Client: The target is the regulatory protein RecX from Eubacteriales.

Target sequence: MNRSCGEAAVRKLADRMMTAAEMKSFLSGKGYEDEEIRQTILQLREDGYLDDRKYCAEYFVVAFRRNKGKYRVFAELRRKGVDEEIIAAAYEDYADEQPVDETSMAREEAEKVLRLAELTPEDPVPDKIRGRIARRLNSLGYGSGIIYAILEELKRGE

Starting minibinder: MITKFLVEVEDSKGNKYNGLLVKEDDGIMFVEVFDEKNVEELEKKKTESGDVDDYLDEEDKDDLYADLSVIFGIDLNDNELKIKLNKLN

Consultant: None of these binders has been made or assayed, so every structure and every effect on binding is a prediction.

Client: What does Asp63Trp do in the binder's second helix?

Consultant: The mutant is far less likely to bind, by the model. Asp63 forms salt bridges with the target's Arg66 and Lys68 and a backbone hydrogen bond with Arg72, though it lies near the like-charged Glu76. With tryptophan, no reliable complex is predicted. A bulky, neutral ring probably cannot replace an acid among those basic residues.

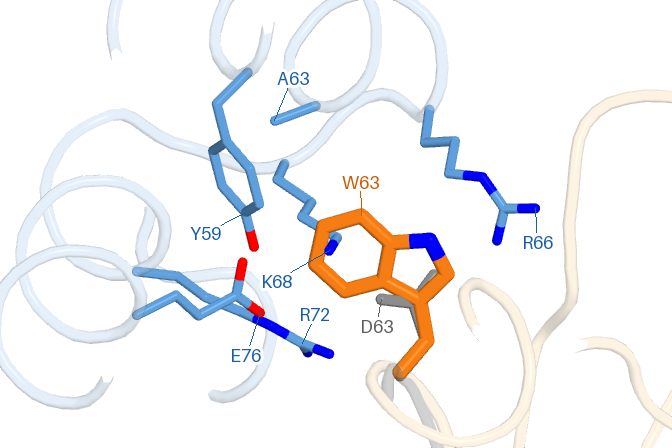
Asp63Trp laid onto the parent's pose, with the old side chain gray, the new one orange and target residues, including Arg66, Lys68, Arg72 and Glu76, blue. Only one of the repeated predictions is pictured each time, with dashes for its possible hydrogen bonds; only those that persist from model to model count as bonds in the text.

Client: And Met29Trp, on the binder's third strand?

Consultant: It is about level with the parent by the score, so methionine stays. Met29 rests against the target's Lys112, Val113, Leu116 and Arg136, and tryptophan keeps all but Leu116. This patch seems to accept a larger hydrophobic group without rewarding it.

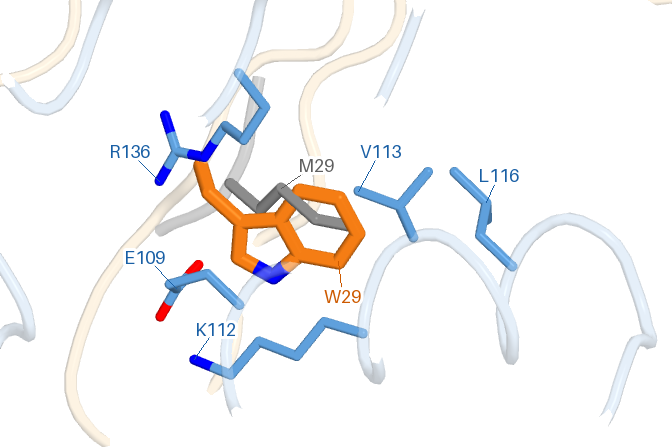
Met29Trp beside the target's Lys112, Val113, Leu116 and Arg136.

Client: What about its neighbour, with Phe30Val?

Consultant: That one is far inferior by the score. Phe30 only grazes the target's Arg136, yet the mutant cannot be placed with confidence. The contacts do not explain this; perhaps the ring supports the binder's own fold.

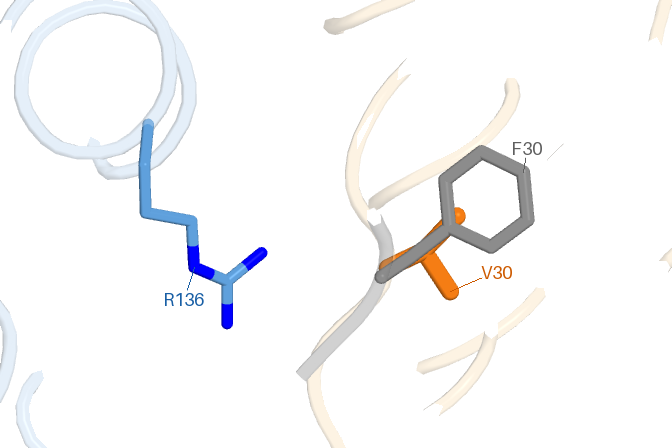
Phe30Val with the target's Arg136.

Client: How do Ile28Val and Phe34Ile fare together?

Consultant: By the model, binding becomes much less likely. Ile28, on the third strand, makes a backbone hydrogen bond to the target's Arg136, while Phe34, in a loop, brushes its Arg135. The mutant has no dependable binding mode. Smaller side chains may loosen the packing, but neither mutation can be singled out.

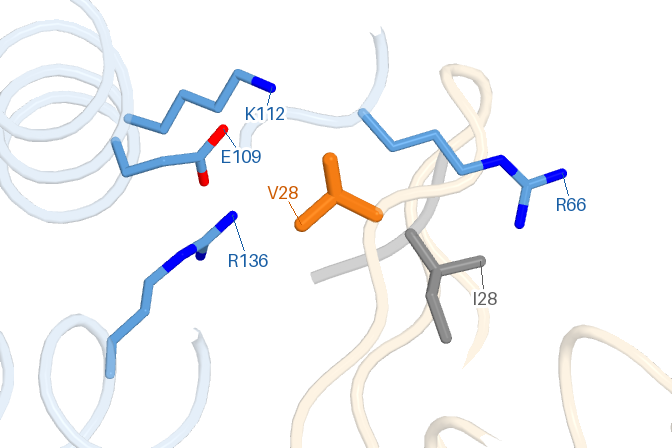
Ile28Val with the target's Arg66, Glu109, Lys112 and Arg136.

Client: What comes of Asp26Ser with Glu32Asp?

Consultant: The pair is superior by the score, and this mutant becomes the parent. On the third strand, Glu32 hardly reaches the target's Arg135, whereas Asp32 lies against it and forms a salt bridge. Loop residue 26 stays in faint contact with the target's Arg66 and leaves its Lys112. The binder's Asp67 also gains a hydrogen bond to target Ser139. The shorter acid may place its charge better, though the two mutations share the credit.

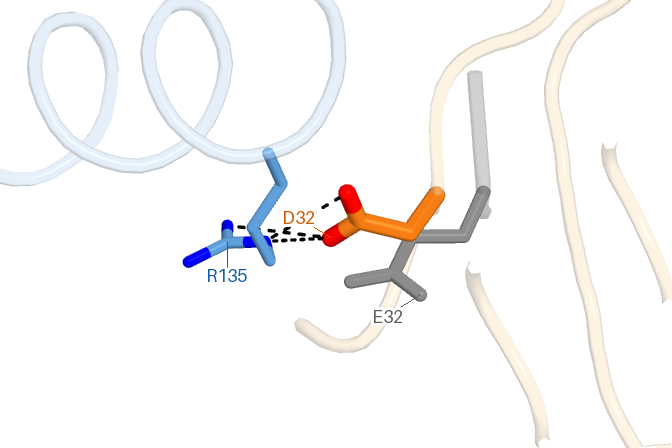
Glu32Asp beside the target's Arg135.

Client: And Asp32Glu combined with Ala66Asp?

Consultant: The model makes this mutant far less likely to bind, and finds no convincing complex. It removes the aspartate paired with the target's Arg135 and puts a charge on the second helix, where Ala66 just skims target Arg72. Since the starting design docks with Glu32, I suspect Ala66Asp, but it is not examined alone.

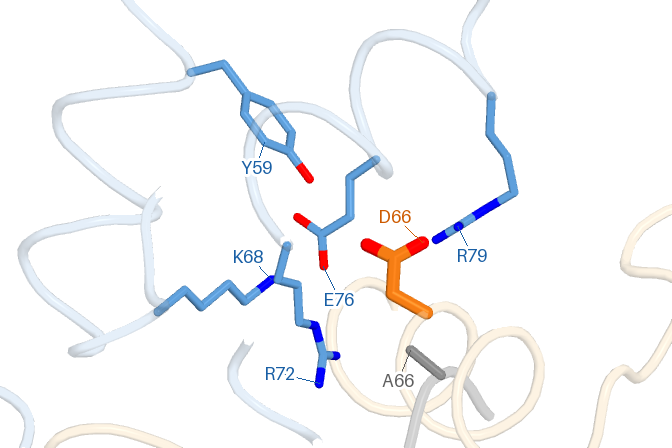
Ala66Asp with the target's Lys68, Arg72, Glu76 and Arg79.

Client: How about Asp32Trp with Phe34Gln?

Consultant: By the score it is greatly inferior, and its placement is uncertain. Tryptophan cannot reproduce Asp32's salt bridge to the target's Arg135, and glutamine removes a ring lightly touching that same arginine. Either change could be responsible.

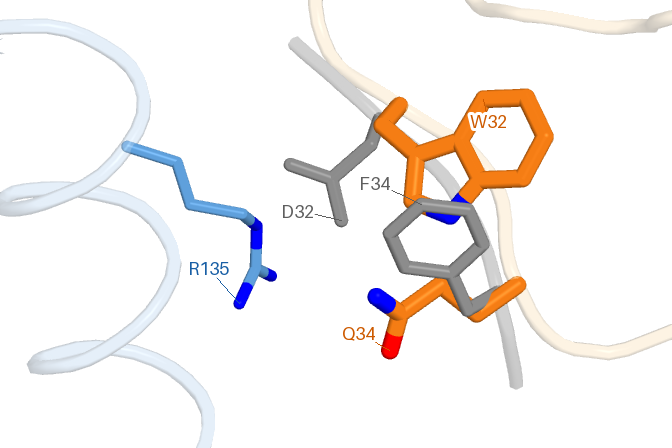
Asp32Trp and Phe34Gln around the target's Arg135.

Client: What does Asp32Asn do alone?

Consultant: It leaves the design less likely to bind, by the model, so Asp32 stays. Asparagine holds no lasting contact with the target, and the hydrogen bond from binder Asp67 to target Ser139 goes too. The amide is nearly the size of the acid, which suggests that charge is what holds the target's Arg135.

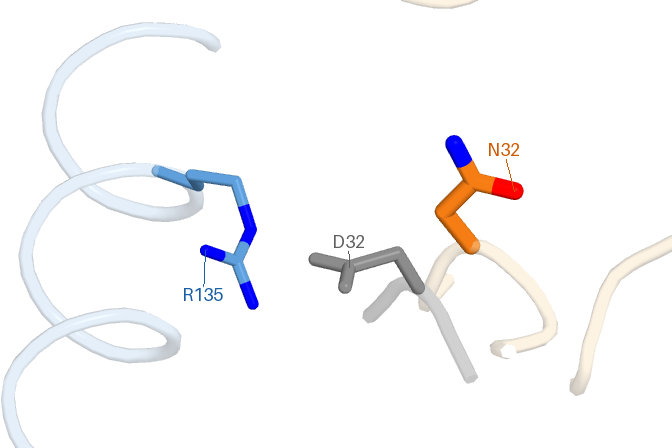
Asp32Asn with the target's Arg135.

Client: And Val70Lys, on the second helix?

Consultant: This mutant is more likely to bind, by the model, and is carried forward. Valine sits against the target's Ser139, and the longer lysine reaches Asn138 as well. Elsewhere, binder Ser26 gains a backbone hydrogen bond to target Arg66, while binder Asp63 loses its own to target Arg72. A polar side chain plausibly suits this polar spot.

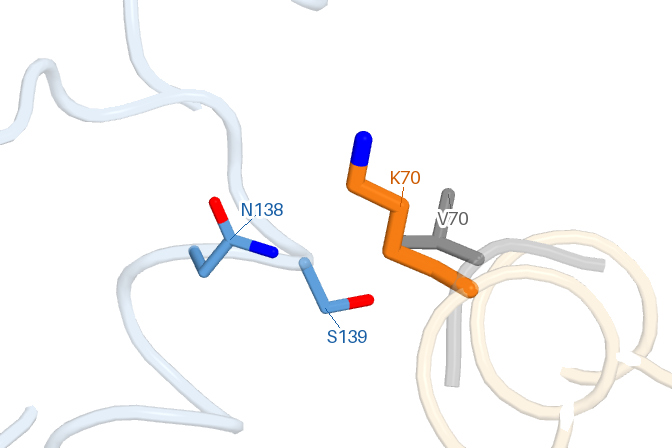
Val70Lys beside the target's Asn138 and Ser139.

Client: What happens with Ala66Ser and Asp67Ala in that helix?

Consultant: The result is far inferior by the score, with no trustworthy pose. Ala66 has only glancing contact with the target's Arg72 and Ser139, but Asp67 forms salt bridges to its Arg72 and Arg136 and a hydrogen bond to Ser139. Losing that network is the likelier cause, although the serine may contribute.

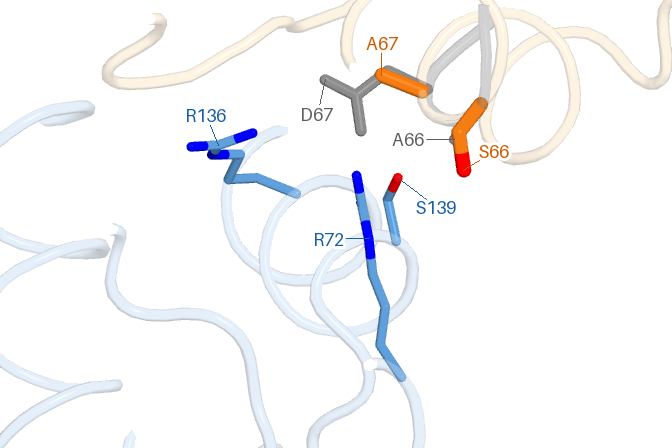
Asp67Ala and Ala66Ser laid onto the parent's pose, with the target's Arg72, Arg136 and Ser139.

Client: How does Asn38Glu fare, in the binder's first helix?

Consultant: It is superior by the score and joins the parent. Asparagine scarcely meets the target's Arg132, while glutamate forms salt bridges with both Lys128 and Arg132. Extra reach and a negative charge appear to fit this basic pair.

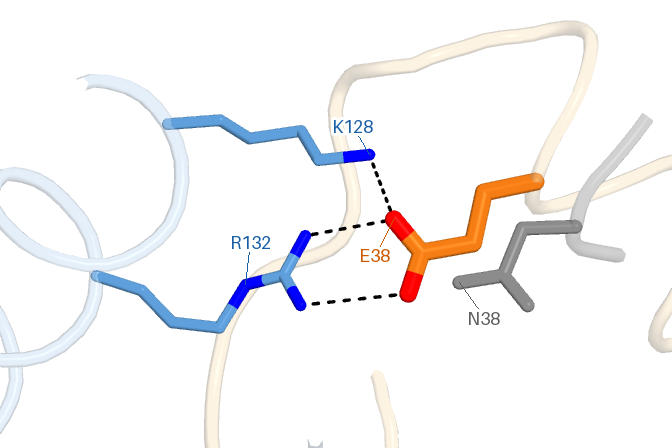
Asn38Glu with the target's Lys128 and Arg132.

Client: And Ile71Glu, on the second helix?

Consultant: Binding is much less likely, by the model. Ile71 nestles against the target's Ser139, whereas glutamate merely grazes Arg135, Arg136 and Ser139, with no salt bridge. The binder's Val31 and Asp32 lose their packing against target Val113 and Arg135, respectively, and binder Ser26 loses its backbone hydrogen bond as Asp63 regains one. Hydrophobic bulk here probably helps seat the wider interface.

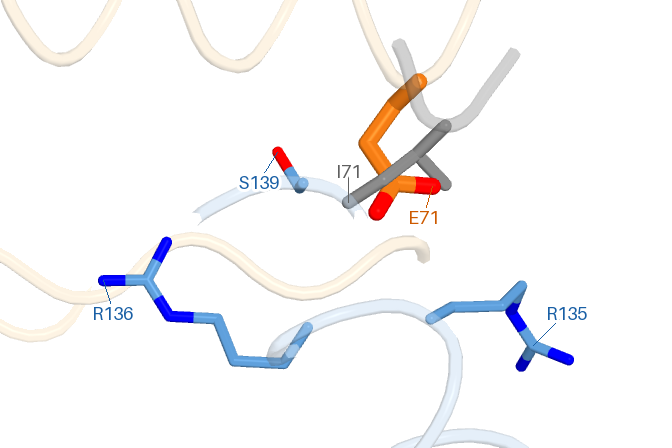
Ile71Glu near the target's Arg135, Arg136 and Ser139.

Client: What about Glu38Tyr?

Consultant: The score rates it far inferior to the parent. Tyrosine lies against the target's Arg132, but the salt bridges to that residue and Lys128 are gone. Ring packing seems a poor exchange for two charge pairs.

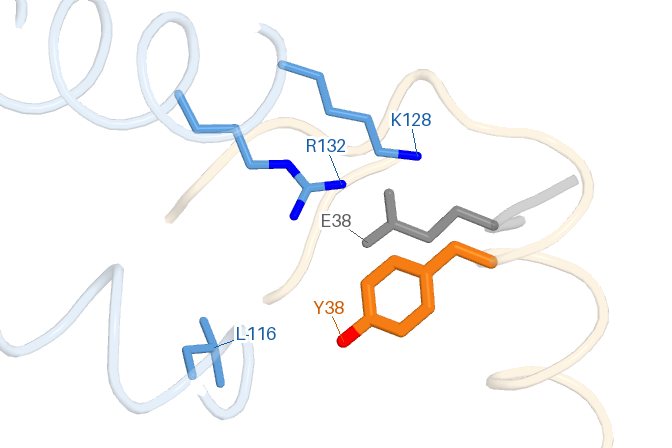
Glu38Tyr with the target's Leu116, Lys128 and Arg132.

Client: And Asp60Glu together with Asp63Pro?

Consultant: That mutant is far less likely to bind, by the model. Position 60 loses its salt bridge to the target's Arg66 and finds no stable partner. Position 63 trades bridges to target Arg66, Lys68 and Arg72 for a faint touch on Arg72, and binder Ser26 loses its backbone hydrogen bond. Proline may also distort the second helix, but the two mutations' effects cannot be separated.

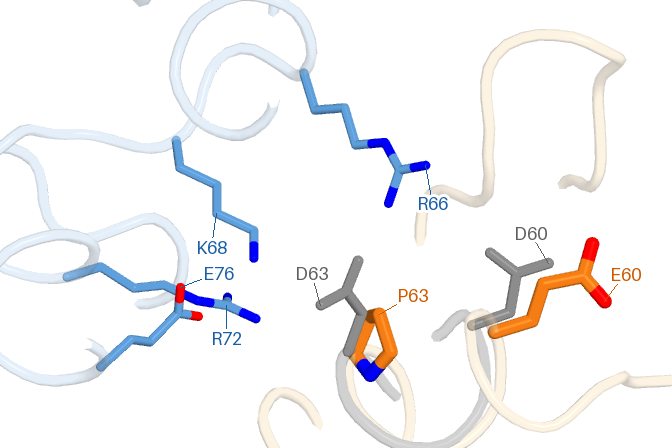
Asp63Pro and Asp60Glu with the target's Arg66, Lys68, Arg72 and Glu76.

Client: What does Lys70Thr do?

Consultant: By the model it is about as likely to bind as the parent, which keeps lysine. Threonine retains contact with the target's Ser139 but not Asn138. So neither that extra contact nor the positive charge looks essential; polarity may be what lysine and threonine offer over valine.

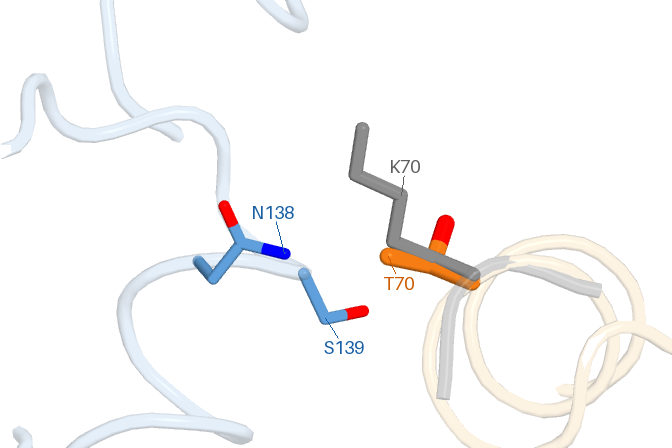
Lys70Thr beside the target's Asn138 and Ser139.

Client: How does Asp67Glu compare?

Consultant: It is inferior by the score. Glutamate keeps the salt bridges to the target's Arg72 and Arg136 and the hydrogen bond to Ser139, and only binder Lys70's contact with target Asn138 is lost. That hardly explains the drop, since Thr70 does without it. The longer acid may fit the same network with more strain.

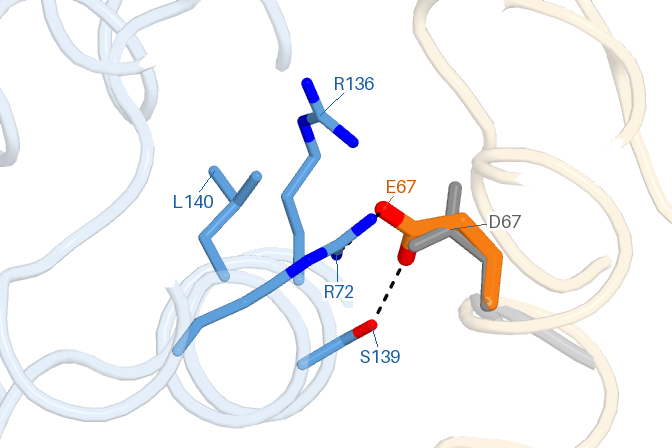
Asp67Glu with the target's Arg72, Arg136, Ser139 and Leu140.

Client: And Glu38Trp?

Consultant: The model finds it much less likely to bind. Like tyrosine, tryptophan leans on the target's Arg132 and gives up both salt bridges, and binder Val31 also slips off target Val113. Again, charge seems to matter more than surface here.

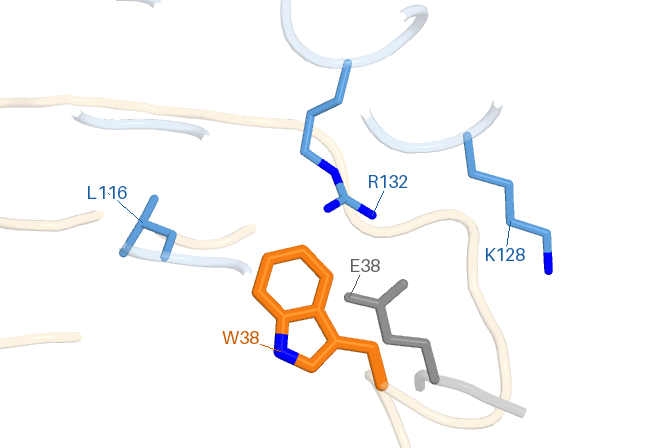
Glu38Trp with the target's Leu116, Lys128 and Arg132.

Client: Which design comes out best overall?

Consultant: The one carrying Asp26Ser, Glu32Asp, Asn38Glu and Val70Lys. It is far superior to the start by the score, and its interface is predicted with confidence.

Final sequence: MITKFLVEVEDSKGNKYNGLLVKEDSGIMFVDVFDEKEVEELEKKKTESGDVDDYLDEEDKDDLYADLSKIFGIDLNDNELKIKLNKLN

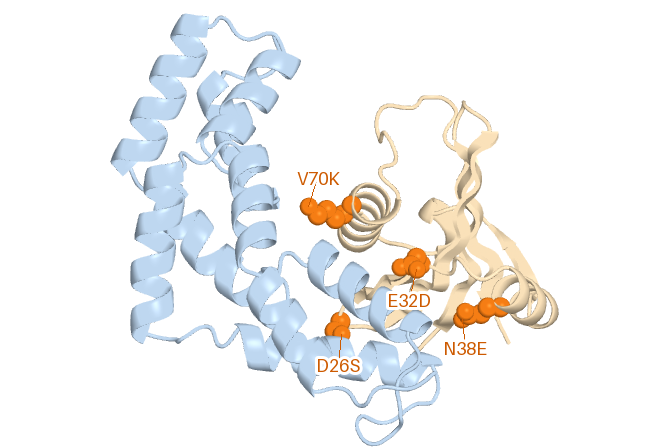
The final complex, with the target pale blue, the binder pale orange and the side chains that differ from the start as orange spheres.

Client: So what does this target want from a binder?

Consultant: The predictions favor well-placed acids facing its arginines and lysines. On the binder's second helix, Glu59, Asp60 and Asp63 pair with target Arg66, Asp63 also reaches target Lys68 and Arg72, and Asp67 links target Arg72, Arg136 and Ser139. Binder Asp32 takes target Arg135, and binder Glu38 takes target Lys128 and Arg132. Length counts too: aspartate is preferred to glutamate at 67, and possibly at 32.

They also favor hydrophobic packing, with the binder's Leu20, Val22, Met29 and Val31 covering the patch around target Val113 and Leu116, and binder Ile71 against target Ser139. Position 29 tolerates tryptophan, and position 70 does well with lysine or threonine.

They argue against aromatic rings at 38, tryptophan at 63, a neutral residue at 32, shrinking Phe30 to valine and, less certainly, proline at 63, an acid at 66 or alanine at 67. Even against so basic a surface, glutamate in place of Ile71 is predicted to cost a great deal.